Scientist: The target is a DUF6378 domain-containing protein, with this sequence: MKKLEALEAAMHAVEQRGENYGDVRENHQRIASLWSVVLGQDVTPEQVVLCMTCLKVARLMETPKHEDSWVDIAGYGACGAEIADG

The starting design is a 70-residue minibinder: SSGILTKEQIDEIEDLQDFIELLAENNVSDEELDEVADRLIEKHGDDLKDAVEKVKAGYKKMKKEAEKNQ

Predicted starting complex, target first:
């Protein structure tokens, strides 16, 4: 997969996720709230995105040709930047 | 009425993170919530039971808070 094709795939995935799930910060806040209950400590939306990125890195350490994981890392980068901007 | 989750969405739930994402991204009925939770506990056994029950309770509280803001 060429580098611009990967960026296009990430843009499409981010757009489709926004259409289906609404505001990126609110969606990841809901995820963080549920993890906070499980862990018994506060989890932030930024931490959710960072943890999801780590899962994709772990997958790629085993299977570096897994294209969807490369695309997902790019998408989480975009989501994390928007969440951080508030 | 019946749930809004597809069979594919339910079949794709492999772990606690998948469960949490499903609940964060969808309006899941109480019946669907119980079904997915029970399936996940059956798949992983007692190791996840406590965590799954906490997620169920947290989700129900979250839904009630969201309904009040309508």
């Amino acid at each position: 997969m060429k580098k611009l094709e990967a960026l296009e795939a990430a843009m499409h995935a981010v757009e489709q996720r926004g259409e289906n799930y609404g505001d990126v910060r609110e969606n990841h806040q809901r995820i963080a709230s549920l993890w906070s209950v499980v862990l018994g400590q506060d989890v932030t939306p930024e931490q959710v995105v960072l943890c999801m990125t780590c899962l994709k890195v772990a997958r790629l350490m085993e299977t570096p040709k897994h294209e969807d994981s490369w695309v997902d890392i790019a998408g989480y980068g975009a989501c994390g930047a928007e969440i951080a901007d508030g | 009425s019946s749930g809004i989750l597809t069979k594919e969405q339910i079949d794709e739930i492999e772990d606690l993170q998948d469960f949490i994402e499903l609940l964060a991204e969808n309006n899941v009925s109480d019946e669907e919530l119980d079904e997915v939770a029970d399936r996940l506990i059956e798949k992983h056994g007692d190791d996840l039971k406590d965590a799954v029950e906490k997620v169920k309770a947290g989700y129900k509280k979250m839904k009630k808070e969201a309904e009040k803001n309508q």

How does it sit?

Colleague: Mostly with its first helix against the target's helices. Binder L16, Q17, I20 and A24 cover a largely hydrophobic patch that includes target I31, L34, W35 and M52. Binder E25 forms a salt bridge with target R17, and M62, on the binder's third helix, touches target R30 and L34. Every structure and effect on binding here is computed, not measured.

Scientist: Is the I13L/E25Q/M62W variant a stronger binder?

Colleague: Yes, it's predicted to be stronger, and becomes the incumbent. On the first helix, L13 reaches target L55, where isoleucine had no steady contact, and Q25 trades the salt bridge for a hydrogen bond to target N27. W62 keeps target R30 but loses L34. Binder I10 and D11 also engage target R59. The longer footprint may help, but no single substitution can take the credit.

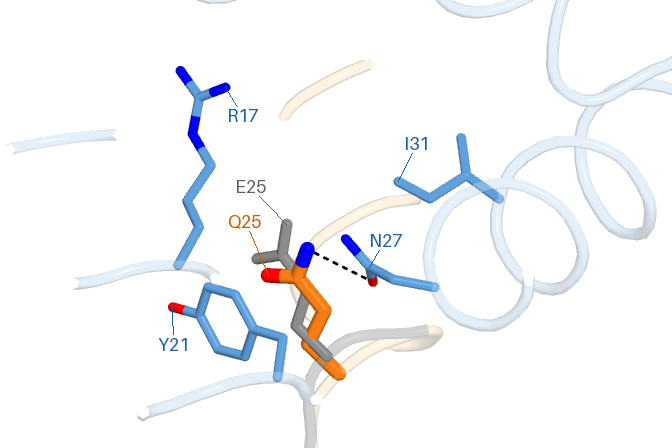
E25Q beside target R17, Y21, N27 and I31, with the old side chain gray, the new one orange and the target's residues blue. Here and below, any dashes link polar atoms that lie close in one sampled model; the text follows the consensus of the predictions, so the two can differ.

Scientist: Does I20V retain less affinity than the incumbent?

Colleague: No, predicted affinity is about the same, so the incumbent stays. Valine, one carbon shorter, loses target I31 but still rests on L34 and W35, which seems to be enough.

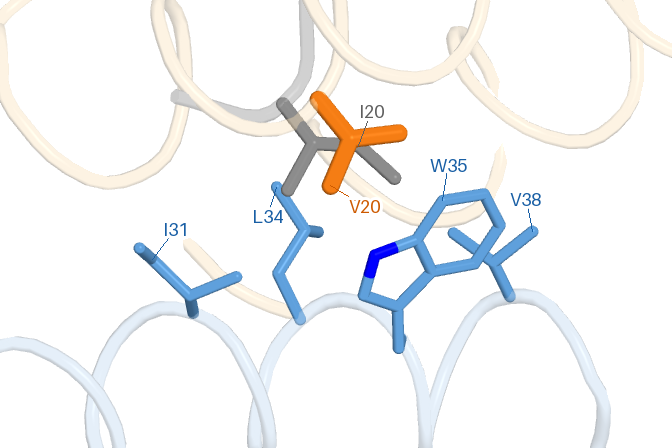
I20V with target I31, L34, W35 and V38.

Scientist: Does L5S/I20D/W62E favour or disfavour binding?

Colleague: It strongly disfavours predicted binding, and the pose shifts. D20 pairs with target R30 but abandons L34 and W35. E62 loses tryptophan's contact with R30, and S5 gives up a marginal loop contact. I suspect a carboxylate suits that hydrophobic patch poorly, though this round doesn't isolate it.

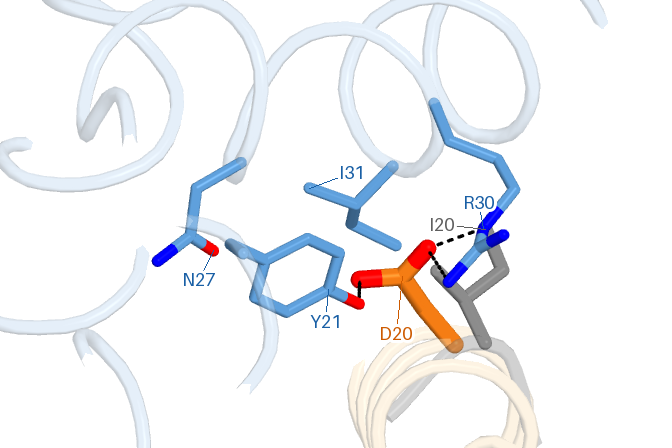
I20D with target Y21, N27, R30 and I31, the old binder laid onto the new pose.

Scientist: Does G58A push affinity up or down?

Colleague: Up, in the prediction, so it's carried forward. Glycine on the third helix only grazed target L34, whereas alanine's methyl meets target V37. Binder W62 also gains V37, and binder A51 gains V38. Alanine favours helices more than glycine does, so it may both steady this helix and fill a gap.

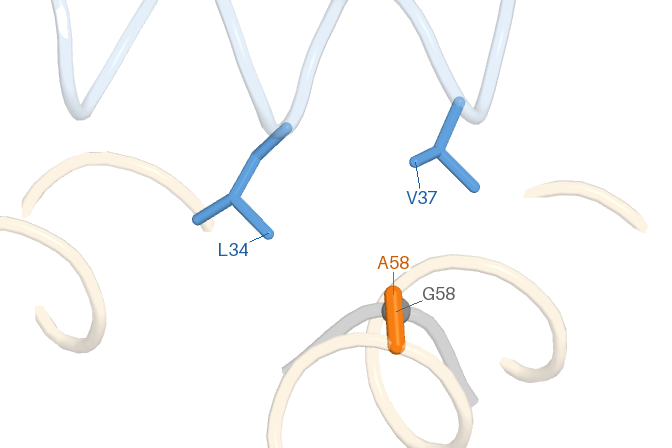
G58A with target L34 and V37.

Scientist: True or false: E14R/E21R/A58Q binds less tightly than the incumbent.

Colleague: True, it's predicted to bind less tightly. Binder E14 had a salt bridge with target R59; arginine puts a like charge there instead, and binder D11 loses its bridge too. That repulsion plausibly outweighs R21's new hydrogen bond to target Y76 and Q58's added contact with target L34.

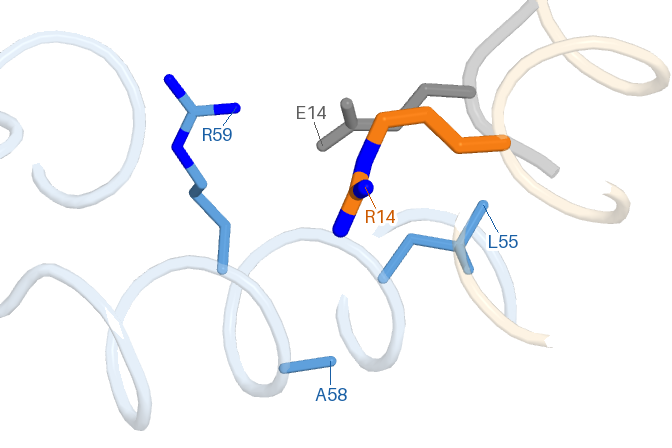
E14R with target L55, A58 and R59.

Scientist: Is N27D a gain-of-affinity substitution?

Colleague: No, computed affinity is essentially unchanged. This binder loop position has no steady target contact with either side chain.

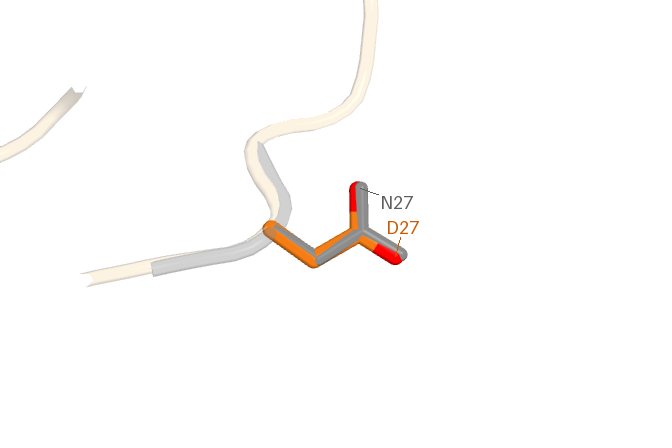
N27D, with no target residue close enough to draw.

Scientist: Does V52I make a stronger binder?

Colleague: No, it's expected to bind about as well. Neither valine nor isoleucine at this third-helix position makes steady contact with the target.

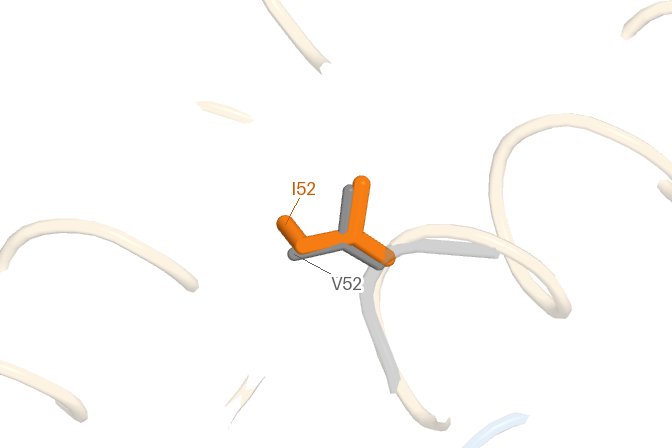
V52I, with no target residue near enough to show.

Scientist: Does I4S lose affinity against the incumbent?

Colleague: No, it retains about the same predicted affinity. The loop isoleucine only brushes target M61, and losing that contact seems to cost little. The incumbent keeps I4, N27 and V52.

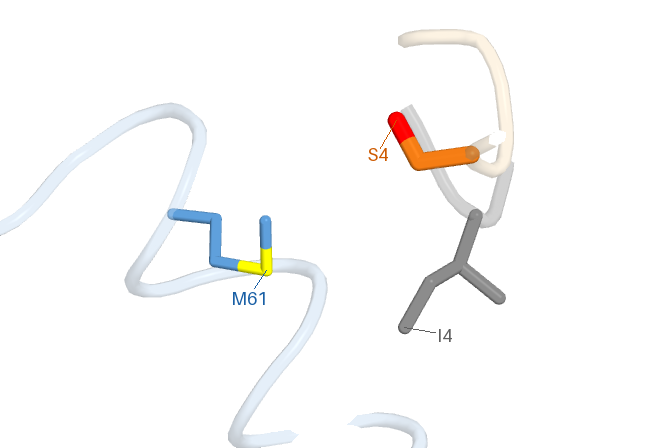
I4S with target M61.

Scientist: Comment on whether E12Q/Q17S/V52I favours binding.

Colleague: It favours predicted binding and becomes the incumbent. S17 gives up glutamine's hydrogen bond to target W35 but stays against M52, while binder E21 gains a hydrogen bond to target Y76. Q12 and I52 have no steady target contact, and V52I alone made no difference. A smaller residue at 17 may let the helix settle, but removing the charge at 12 could also matter.

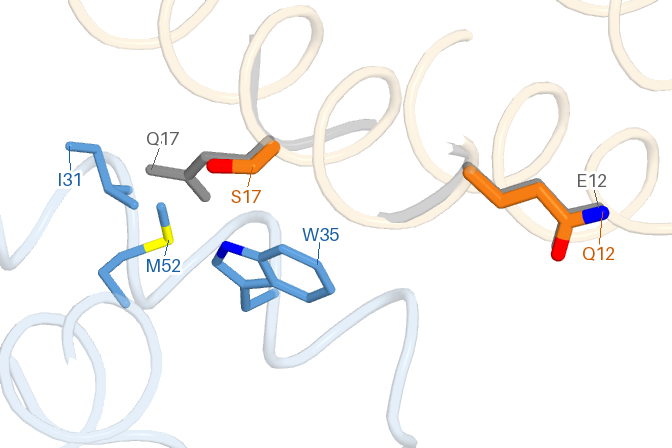
Q17S and E12Q with target I31, W35 and M52.

Scientist: Which way does S1G/A24L/A58L move affinity?

Colleague: Sharply down, as modelled. Both leucines add contact with target L34, yet binder E21 and Q25 lose their hydrogen bonds to target Y76 and N27. Position 1 makes no steady contact either way. Binder A24 lies close against target R30 and I31, with a backbone hydrogen bond to R30 that L24 lacks, so extra bulk may push the helix away.

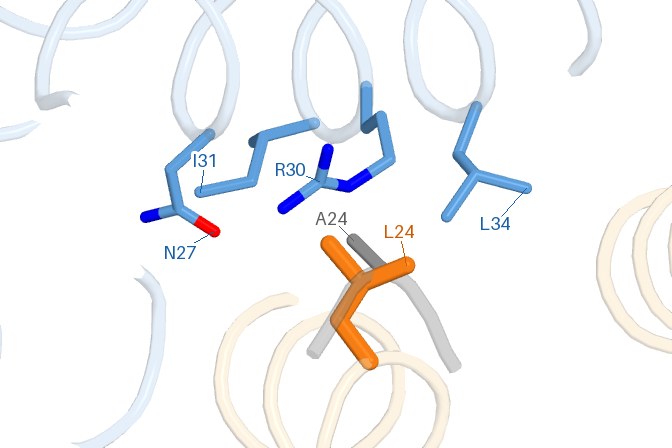
A24L with target N27, R30, I31 and L34.

Scientist: True or false: D11P/S17M/A58S weakens binding.

Colleague: True, according to the prediction. P11 loses the salt bridge to target R59, and proline tends to disturb helices. M17 adds contact with target W35 and S58 keeps V37, but binder E21's hydrogen bond to target Y76 disappears. Any of the three could contribute.

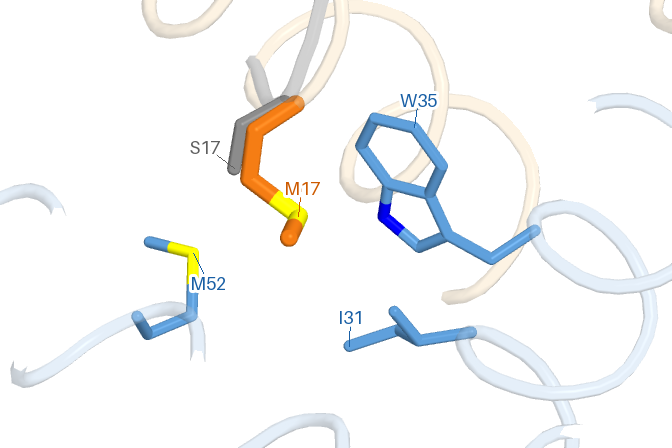
S17M with target I31, W35 and M52.

Scientist: Does D11E/L16T/A24P gain affinity?

Colleague: No, predicted affinity falls steeply, and no reliable pose emerges, so I can't describe new contacts. The old residues engaged target R59, W35 and R30 respectively. Threonine offers less hydrophobic surface than leucine, and proline may distort the first helix.

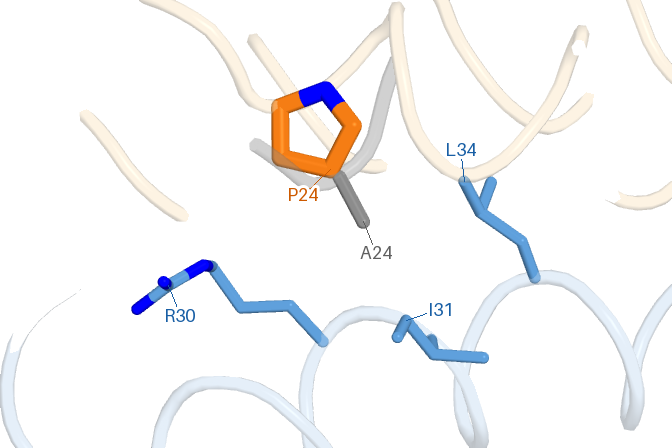
A24P with target R30, I31 and L34, the variant laid onto the earlier design's pose.

Scientist: Is S1E/S17T/L23F a stronger binder?

Colleague: No, it's predicted to be far weaker. E1 has no steady contact, T17 still meets target M52, and F23 presses on target L34, which leucine only skimmed. However, binder A24 loses its packing against target R30, and Q25 switches its hydrogen bond from target N27 to Y21. Added bulk may unseat that end of the helix, though the contacts hardly explain so large a drop.

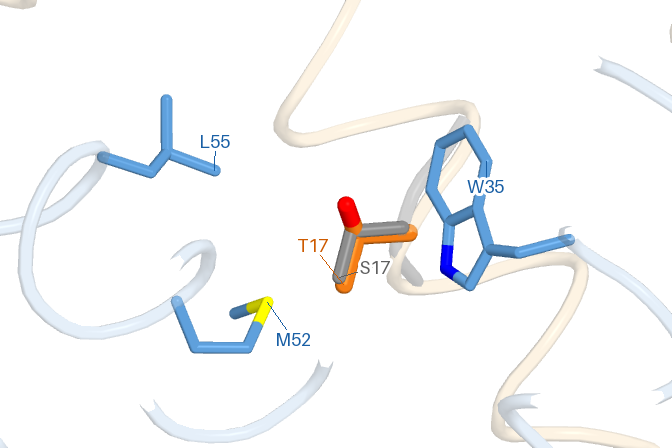
S17T with target W35, M52 and L55.

Scientist: Does A58E retain less affinity than the incumbent?

Colleague: No, about the same in the prediction, so alanine stays. Glutamate keeps target V37 and adds L34, while binder W62 moves from V37 to R30. The position evidently has room for a longer, charged side chain.

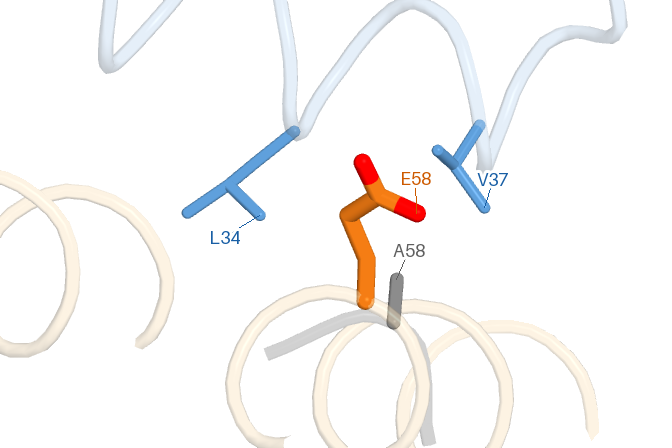
A58E with target L34 and V37.

Scientist: Does I10L/L16V/A24L favour or disfavour binding?

Colleague: It heavily disfavours modelled binding, leaving no trustworthy pose to inspect. All three are first-helix contacts: I10 lay against target A58 and R59, L16 against W35, and A24 against R30 and I31. Crowding at 24 is again a suspect, but so is the shorter side chain at 16.

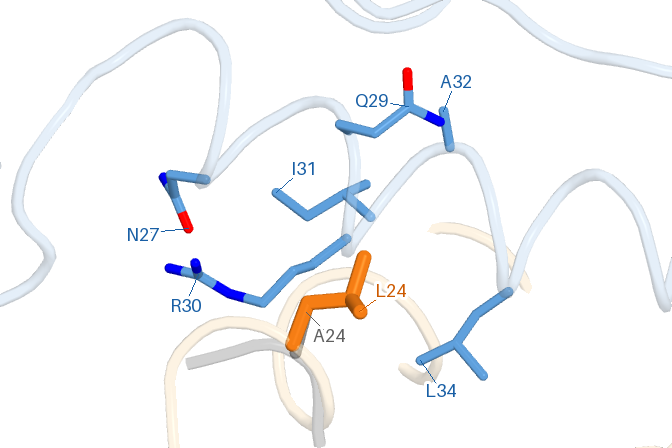
A24L with target N27, Q29, R30, I31, A32 and L34, the variant laid onto the earlier design's pose.

Scientist: Does I4Y/A24P/V55I send affinity up or down?

Colleague: Far down, by the prediction. Y4 loses target M61, while I55 firms up a glancing contact with target V38. P24 loses I31 and the backbone hydrogen bond to R30, and neighbouring Q25 lets go of target N27. That fits proline disturbing the end of the helix, without proving it.

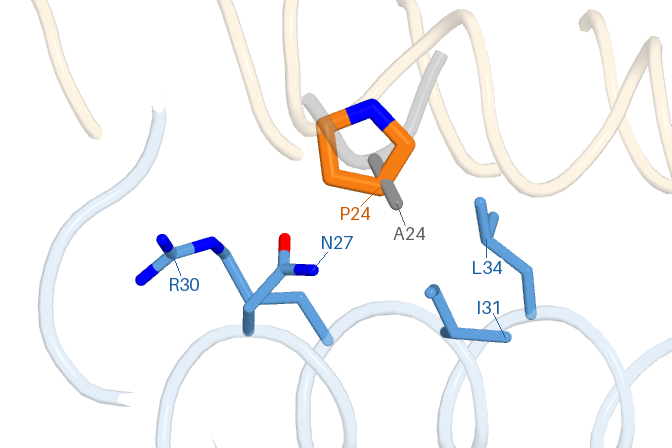
A24P with target N27, R30, I31 and L34.

Scientist: True or false: E21V/L23Y/A24L binds less tightly than the incumbent.

Colleague: True, it's predicted to bind far less tightly, with no dependable pose. Valine cannot make binder E21's hydrogen bond to target Y76, and the other two substitutions add bulk where the helix approached target R30, I31 and L34. Their effects can't be separated.

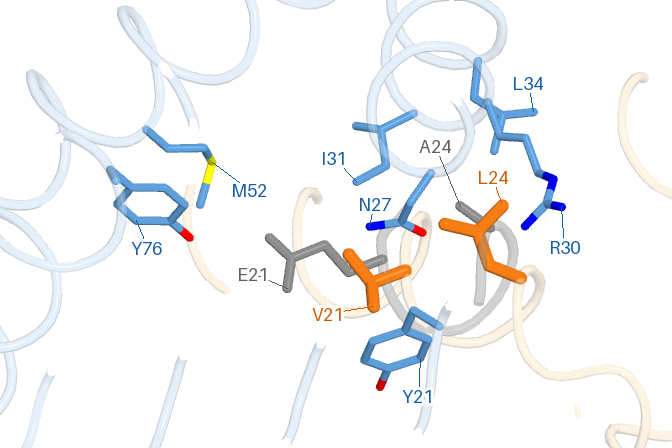
A24L and E21V with target Y21, N27, R30, I31, L34, M52 and Y76.

Scientist: Which design is best overall?

Colleague: The one carrying E12Q/I13L/Q17S/E25Q/V52I/G58A/M62W. It's predicted to bind far better than the start, with a confidently modelled interface: SSGILTKEQIDQLEDLSDFIELLAQNNVSDEELDEVADRLIEKHGDDLKDAIEKVKAAYKKWKKEAEKNQ

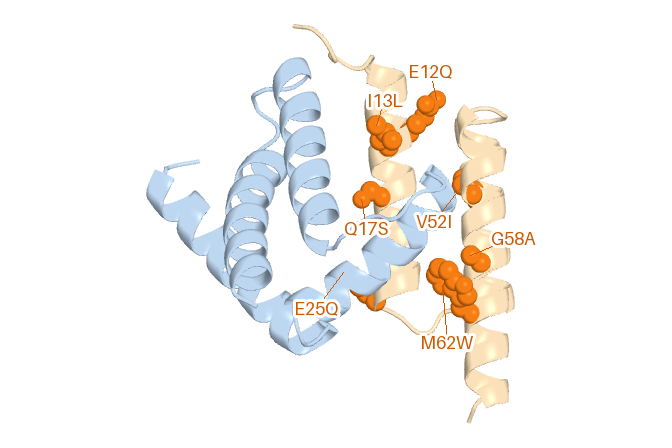
The whole final complex, with the target pale blue, the binder pale orange and side chains that differ from the start as orange spheres.

Scientist: So what does this target want from a binder?

Colleague: The predictions favour a first helix with hydrophobic I10, L13, L16 and I20 spanning the target from A58 and L55 to W35, L34 and I31; valine also serves at 20. They favour acidic D11 and E14 facing target R59, a small serine at 17 against target M52, and polar E21 and Q25 hydrogen bonding to target Y76 and N27. On the third helix, alanine beats glycine at 58, glutamate does about as well as alanine, and W62 covers target S33, L34 and V37.

They also favour keeping alanine at 24: every variant with leucine or proline there fares far worse, although each carries other substitutions. With the same caveat, they argue against charge at 20, positive charge facing target R59, aromatics at 23 and proline in the first helix. Extra contacts seem of little use when the helix loses its existing hydrogen bonds.